# A nanobody against a HicB-like antitoxin domain protein

The starting design was a 122-residue nanobody (VHH) that sat against its target with all three CDRs and a little framework. The target was a HicB-like antitoxin domain-containing protein from Lentilactobacillus. All the structures and binding outcomes described here were computed, and none was measured.

Target sequence: MVKENARKLTYPIILHHEEIGYSVEIPDIDGAWTRGITKEEALNKAKNIIGTALIDQSKCPKPTPLKDIILSSNNGDAKTTVTVDMDYYQQLMSGKATRRKNA

Starting design: EVQLVESGGGLVQPGGSLRLSCAASGFTFSRYAMSWVRQAPGKGLEWVADITAYTDDTYYVDSVKGRFTISRDNAKKSLYLQMNSLRAEDTAVYYCARLTLSYRRGGPFDHRGQGTLVTVSS

This is the structural model for those sequences.
């Protein structure tokens, strides 16, 4: 149904291998970037940035299709998508849920 | 046009402290992850610290952990680096940098200020 799609947003991300852990680019959100020690942490932080960046927006950026993301052929960079539950972030900003890290 | 202007550098004795500031203009500061990078005499650029947009997560190179603190003030469009327990090897020009979409531009930074010199010497 349309409700489910309107409450969950999916965006492509690029994982970069770093000397320690990973960094994540989020091509469709200007300046959105984060790091994590593990892939799982990096992906979770990417979801947090997407949710936080978009919760106050009246209009969300159109996701770039994953197939249109072109990686350089080096360093073990990877691409994937992450899906963000915007109802969770709505509750977080209204004080009904508790974030585990500072914002 | 994007502008980043660093300040707060100077001459300090080992063990001393300095606070660097970076004034940003020409872009929506709160939307961008920001960095401090430095260049010691005769060496390449070294990443020092990052702070993310939106969530303000911070990351540091091992050599400065526990001594340096990156922070930002989105209302003042300013980035800061508090440097404590300074050592001679911290001597460098320090640059404020805006992080970019690296897969499209070949690097993680698209803009950098002119730098501020920090000299740690007796």
């Amino acid at each position: 149904m349309v409700k489910e799609n309107a409450r969950k947003l999916t965006y492509p991300i690029i994982l970069h291998h770093e000397e320690i852990g990973y960094s994540v680019e989020i091509p469709d959100i200007d300046g959105a970037w984060t790091r994590g020690i593990t892939k799982e942490e990096a992906l979770n932080k990417a979801k947090n940035i997407i949710g936080t960046a978009l919760i106050d927006q009246s209009k969300c950026p159109k996701p770039t299709p994953l197939k249109d993301i072109i990686l350089s052929s080096n360093n073990g960079d990877a691409k994937t998508t992450v899906t963000v539950d915007m109802d969770y972030y709505q509750q977080l900003m209204s004080g009904k849920a508790t974030r585990r890290k500072n914002a | 046009e994007v502008q980043l202007v660093e300040s707060g550098g100077g001459l300090v004795q080992p063990g001393g402290s300095l606070r660097l500031s970076c004034a940003a203009s020409g872009f929506t500061f709160s939307r961008y992850a920001m960095s401090w990078v430095r260049q010691a005499p005769g060496k390449g650029l070294e990443w020092v610290a990052d702070i993310t947009a939106y969530t303000d997560d911070t990351y540091y190179v091992d050599s400065v952990k526990g001594r340096f603190t990156i922070s930002r003030d989105n209302a003042k469009k300013s980035l800061y680096l508090q440097m404590n327990s300074l050592r001679a090897e911290d001597t460098a020009v320090y640059y404020c940098a805006r992080l970019t979409l690296s897969y499209r531009r070949g690097g993680p930074f698209d803009h950098r200020g002119q730098g501020t010199l920090v000299t740690v010497s007796s």

Numbering runs sequentially along each chain and follows no antibody scheme. All mutations were in the binder.

In CDR1, Y32 lay against target D30 and G31, and A33 made a backbone-to-backbone hydrogen bond with target G31. Binder D50 and L99 touched target W33, while target R35 formed a salt bridge with D50 and rested against binder W47 and Y59. In CDR2, Y54 covered I49, T52 and A53 on a target helix, with binder T55 beside it. In CDR3, S102 hydrogen-bonded to target H16 and E25, and Y103 lay on target I14 and P27.

## CDR1 and the tyrosines of CDR2 and CDR3

In step 1, introducing R31->K was predicted to leave binding about intact. The arginine had only grazed target D30, G31 and Q57, and the lysine still grazed D30 and G31. Keeping the positive charge at such a peripheral position probably changed little. The starting design remained the working design.

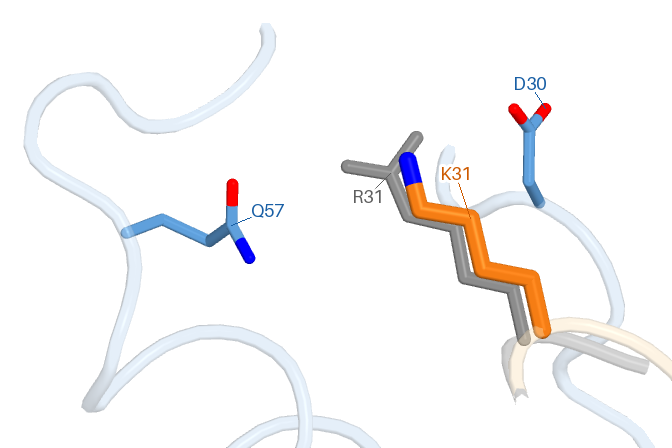
R31->K near target D30 and Q57, with the old side chain in gray, the new one in orange and target residues in blue. These views use one predicted model apiece and draw its polar contacts as dashes; a bond that most other predictions lack is treated as absent in the text.

With Y54->G, L99->H and Y103->V in step 2, predicted binding went down sharply. The original side chains had covered the target helix, target W33 and the target I14/P27 patch, respectively. The variant could not be placed reliably, so its contacts were unknown. Removing both aromatic rings plausibly cost a lot of buried surface, but no single mutation could be blamed, and none was kept.

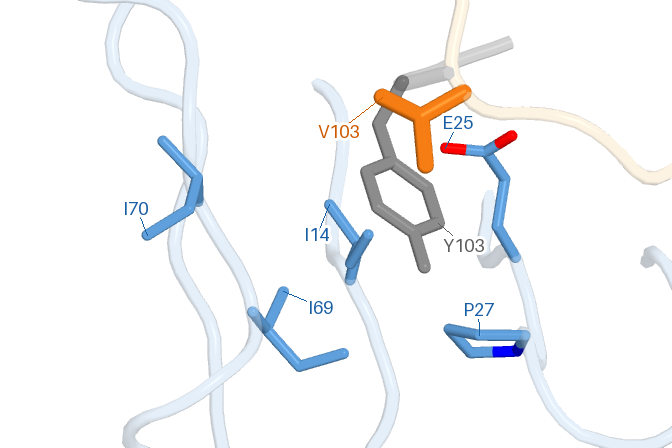
Y103->V, with the variant laid onto the earlier pose beside target I14, E25, P27, I69 and I70.

Between the working design and the S102->N variant of step 3, neither was clearly the better predicted binder. Serine's hydrogen bonds to target H16 and E25 gave way to a glancing contact with E25, and binder Y103 came off target I14 and P27. The contacts did not explain why these losses cost so little. Serine stayed.

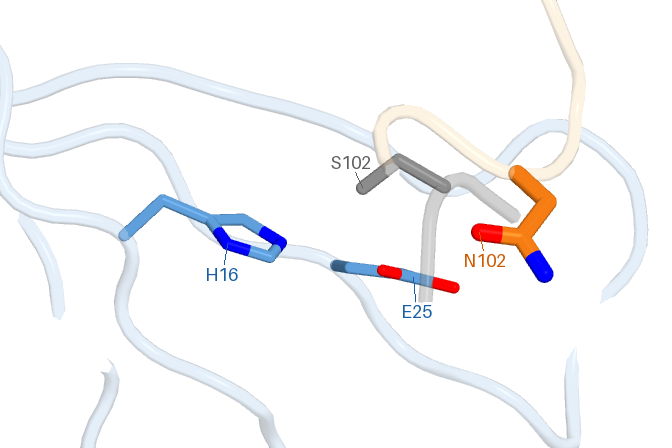
S102->N beside target H16 and E25.

Introducing R104->K in step 4 left modelled binding essentially unchanged. Arginine had just brushed target P27, and lysine found no lasting partner, which suggested that this side chain contributed little. The mutation was not carried forward.

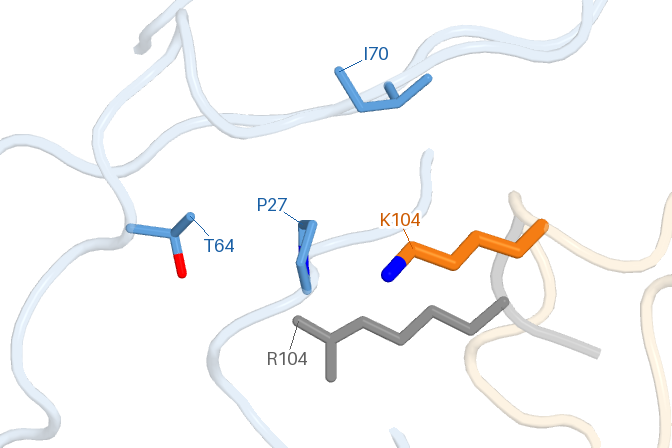
R104->K with target P27, T64 and I70.

When step 5 combined R31->K, Y54->E and L99->Q, predicted binding fell. No trustworthy pose emerged to show what replaced the packing on the target helix and target W33. R31->K had been neutral alone, so suspicion fell on the other two. A glutamate is costly to bury against nonpolar residues such as target I49, though its effect was not isolated. The set was dropped.

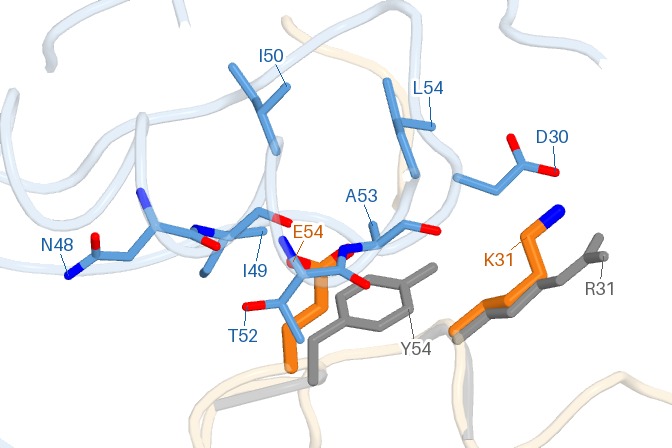
Y54->E and R31->K, with the variant laid onto the earlier pose near target D30, I49, T52 and A53.

## CDR3 along the target's strands

Step 6 compared the working design with a variant carrying R31->K, L101->R and P108->R, and the better predicted binder was the variant. Binder L101 had only skimmed target E25, I26 and P27. R101 packed against target H16, hydrogen-bonded to it and formed a salt bridge with target E18. Binder K31 remained peripheral, and position 108, previously without a steady partner, now put a positive charge near target R35. Binder S102 lost its backbone hydrogen bond to target E25.

A long, positive side chain reaching an acidic residue made R101 the likeliest source of the gain, but it was not tested alone. All three mutations entered the working design.

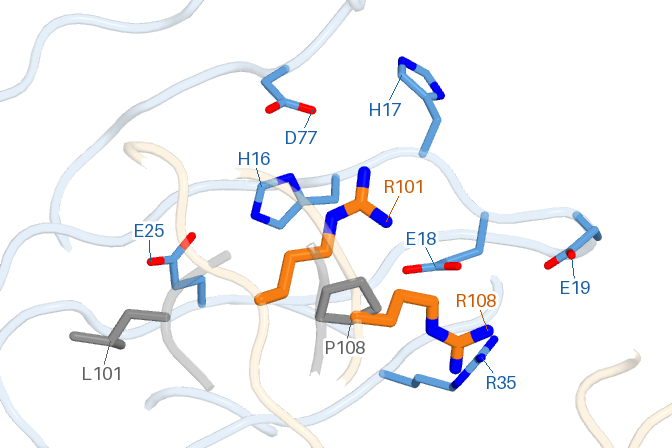
L101->R and P108->R with target H16, E18, E25 and R35.

Introducing Y103->T in step 7 lowered predicted binding. In the working design, the tyrosine spread across target I14, E25, P27, I69, I70 and L71, with a backbone hydrogen bond to E25. Threonine hardly reached E25, the pose shifted, and binder R101 lost its hold on target H16 and E18. A short side chain apparently could not span this largely hydrophobic patch. Tyrosine was retained.

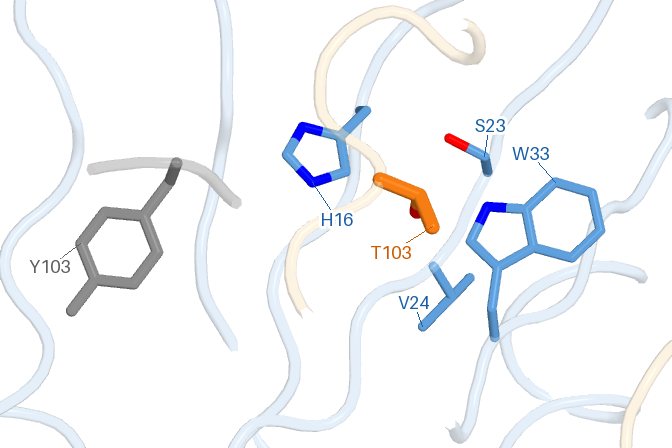
Y103->T, with the old binder laid onto the new pose near target H16, S23, V24 and W33.

## Around target W33 and the neighboring helix

With L99->S in step 8, predicted binding went up. Both side chains packed against target W33. Elsewhere, binder D57 gained packing against target K45, while binder Y59 lost its hydrogen bond to that lysine. The smaller residue may have let the binder settle more comfortably around the tryptophan, though the contacts gave no clear reason. S99 joined the working design.

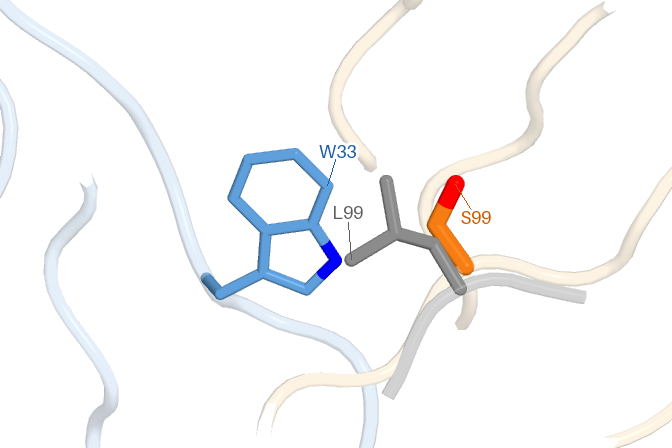
L99->S beside target W33.

Set against the step 9 variant, with Y54->V, S99->N and R101->K, the working design was by far the better predicted binder. The replaced residues had engaged target A32 and the helix, target W33, and target H16 and E18, respectively. The variant had no dependable pose. Valine offers less surface than tyrosine, asparagine is bulkier than serine, and lysine lacks arginine's flat hydrogen-bonding group, so any of them might have mattered. All were discarded.

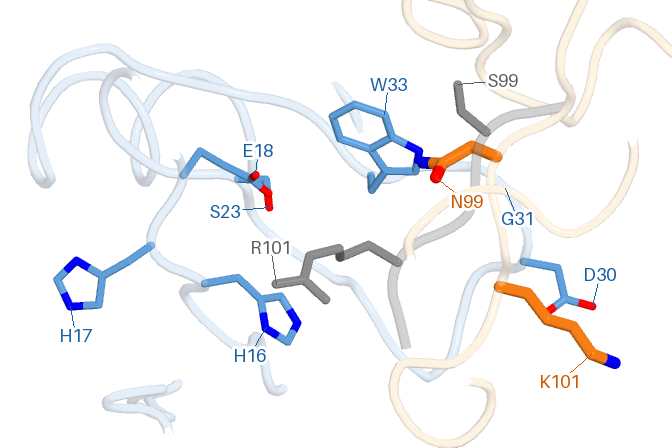
R101->K and S99->N, with the variant laid onto the earlier pose near target H16, E18, S23 and W33.

Introducing T100->W in step 10 left expected binding about where it was. Despite its size, tryptophan made only the same faint contact with target W33 as threonine. Binder W47 picked up target E19, binder D50 packed against target R35, and binder Y59 regained its bond to target K45. Meanwhile, binder A33 lost its backbone bond to target G31, and binder T55 left the helix. These changes may have cancelled out, and the mutation was not kept.

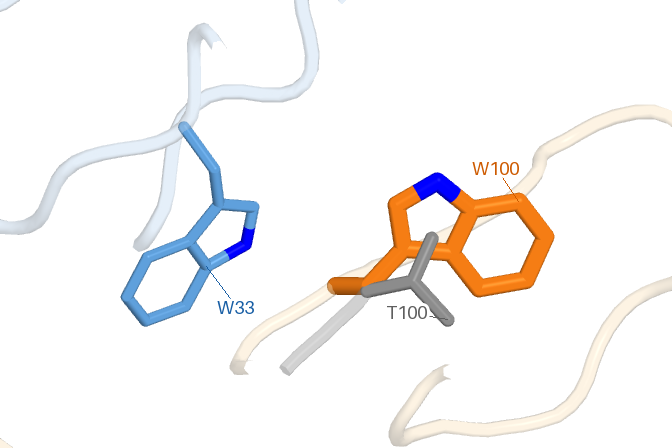
T100->W beside target W33.

With A53->V, Y54->R and D57->R in step 11, modelled binding dropped steeply. Binder A53 had lightly touched target G31 and I49, Y54 had covered the helix, and D57 had formed a salt bridge with target K45. The variant's position was too uncertain to read contacts from. Reversing a charge next to that lysine and putting another charge on a nonpolar surface were both plausible causes. The working design stood.

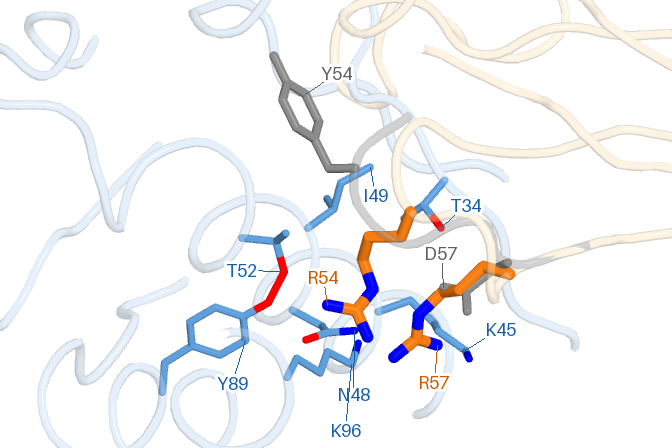
Y54->R and D57->R, with the variant laid onto the earlier pose near target K45, N48, I49 and T52.

Of the working design and the step 12 variant, with D56->G, S99->L and G106->P, the former was predicted to bind much better. Positions 56 and 106 had no steady target contact before or after, and leucine still lay against target W33. Binder Y54 gained contacts with target I29 and D30, but the backbone bond from binder A33 to target G31 disappeared, as did some packing against target K45 and I70.

Restoring leucine undid step 8, which probably explained part of the drop. Glycine loosens a backbone and proline restricts it, so altered loop shapes may have added to the loss. None of these mutations was kept.

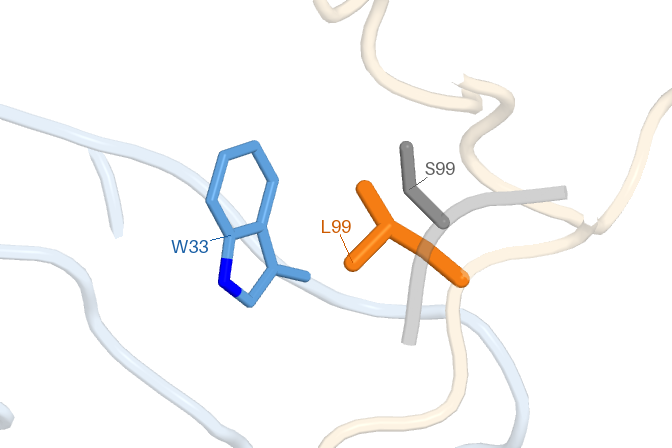
S99->L beside target W33.

Introducing T100->I in step 13 raised predicted binding. Like threonine, isoleucine scarcely met target W33, and the visible changes lay elsewhere. Binder S99 gained a hydrogen bond to target W33, and binder Y59 regained its bond to target K45. On the other hand, binder D57 lost its packing and salt bridge with K45, and binder R101 came near the like-charged target R35.

Isoleucine keeps threonine's branching next to the backbone, which tryptophan lacks, while being more hydrophobic. That combination may have helped position the loop. I100 was carried forward.

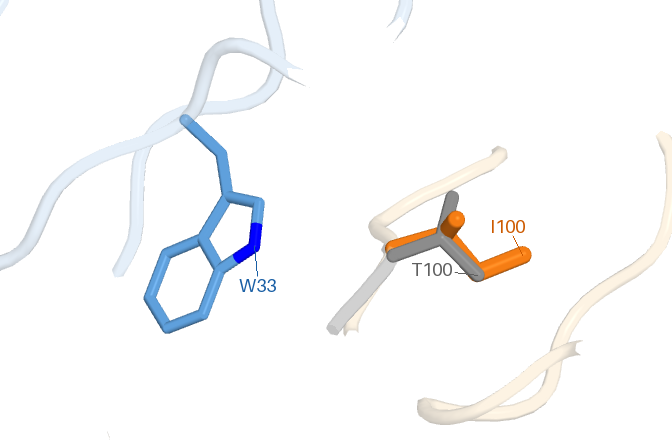
T100->I beside target W33.

## CDR3 side chains and the CDR2 helix contact

With Y103->N in step 14, predicted binding fell a long way. Tyrosine's broad contact with the patch around target I14, P27 and I70 vanished, along with its backbone bond to target E25. Asparagine merely brushed target E18. Binder R101 gained a hydrogen bond to target H16, and neither R101 nor R108 remained close to target R35, but this evidently did not compensate. As with threonine, a small polar residue seemed a poor match for the patch, and Y103 stayed.

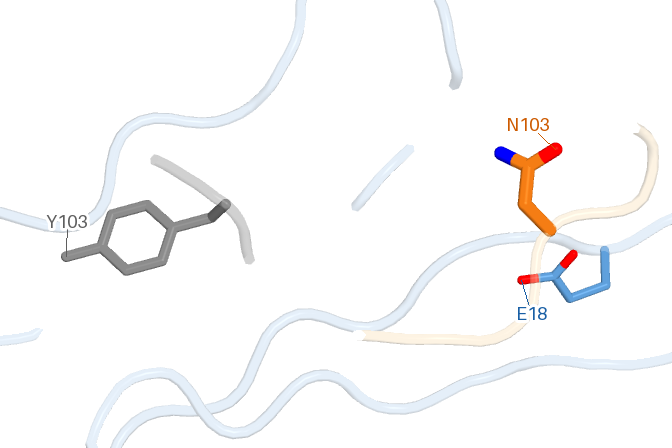
Y103->N, with the old binder laid onto the new pose near target E18.

Between the working design and the S99->T variant of step 15, the better predicted binder was the working design. Serine had packed against target W33 and made both backbone and side-chain hydrogen bonds with it, whereas threonine kept only the packing. Binder R101 gained a bond to the backbone of target H17, but CDR1 lost its packing on target D30 and its backbone bond to target G31. Even an extra methyl group appeared to crowd this spot, consistent with serine's advantage over leucine. Serine was retained.

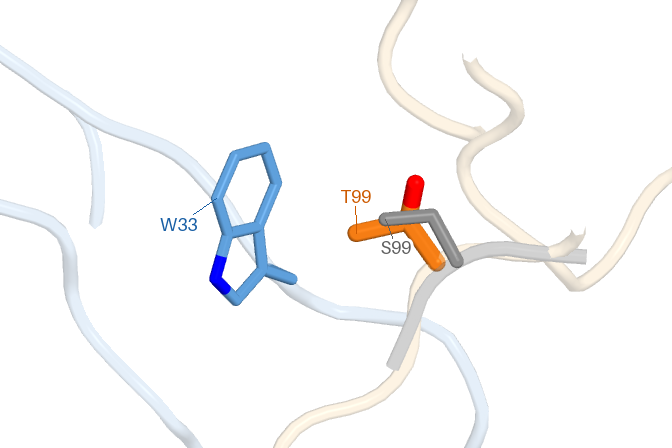
S99->T beside target W33.

Introducing Y54->F, S102->F and Y103->H in step 16 greatly lowered predicted binding. Binder F54 kept target T52 and A53 but lost target A32 and I49. Where S102 had only grazed target E25, F102 packed against target E18, S23, W33 and R35, and binder R101 came off W33. Binder H103 held none of tyrosine's contacts. Leaving that patch uncovered fitted steps 7 and 14, although the three effects could not be separated. The variant was set aside.

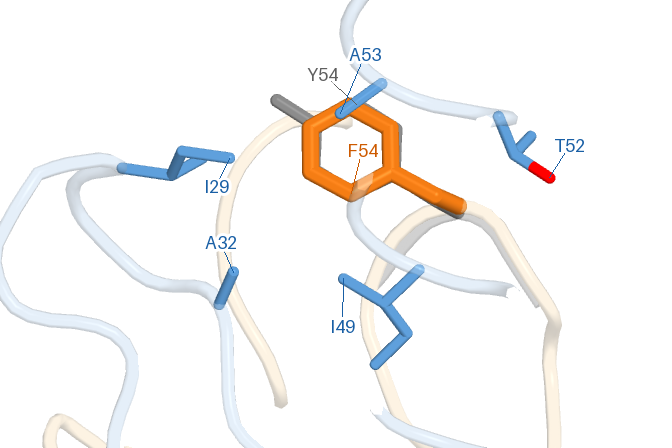
Y54->F with target I29, A32, I49, T52 and A53.

## The whole interface

The best design overall was the one from step 13, carrying R31->K, L99->S, T100->I, L101->R and P108->R. It was predicted to bind far better than the starting design, with moderate confidence in the modelled interface.

Final design: EVQLVESGGGLVQPGGSLRLSCAASGFTFSKYAMSWVRQAPGKGLEWVADITAYTDDTYYVDSVKGRFTISRDNAKKSLYLQMNSLRAEDTAVYYCARSIRSYRRGGRFDHRGQGTLVTVSS

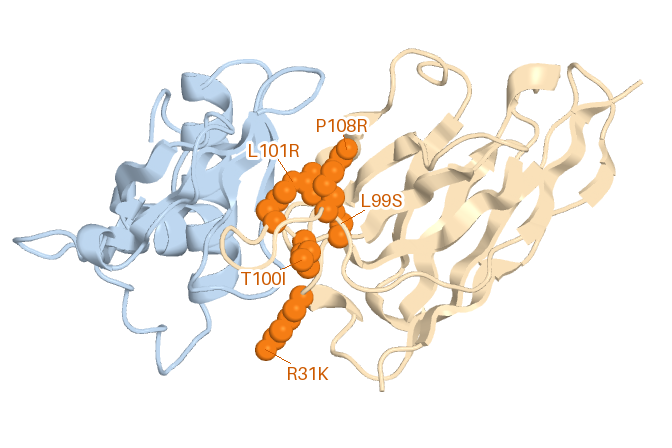
The final complex, with the target in pale blue, the binder in pale orange and the side chains that differ from the start as orange spheres.

The predictions favored a binder that covered the target's I14/P27/I69–L71 patch with a large aromatic residue, tyrosine at 103, and met target W33 with a small hydrogen-bonding one, serine at 99. They preferred isoleucine at 100, apparently for an indirect effect. Arginine at 101 near target E18 and tyrosine at 54 on the helix also looked favorable, although both were changed only in combinations. Binder Y32 and A33 at target D30 and G31, and binder W47, D50 and Y59 around target R35, supplied much of the remaining interface. Binder K31 and R108 had no demonstrated benefit of their own.

The same predictions argued against small polar residues at 103 and against enlarging serine 99. More tentatively, they disfavored shrinking or charging position 54, placing a positive charge next to target K45, and adding glycine or proline to the loops, even at positions that did not touch the target.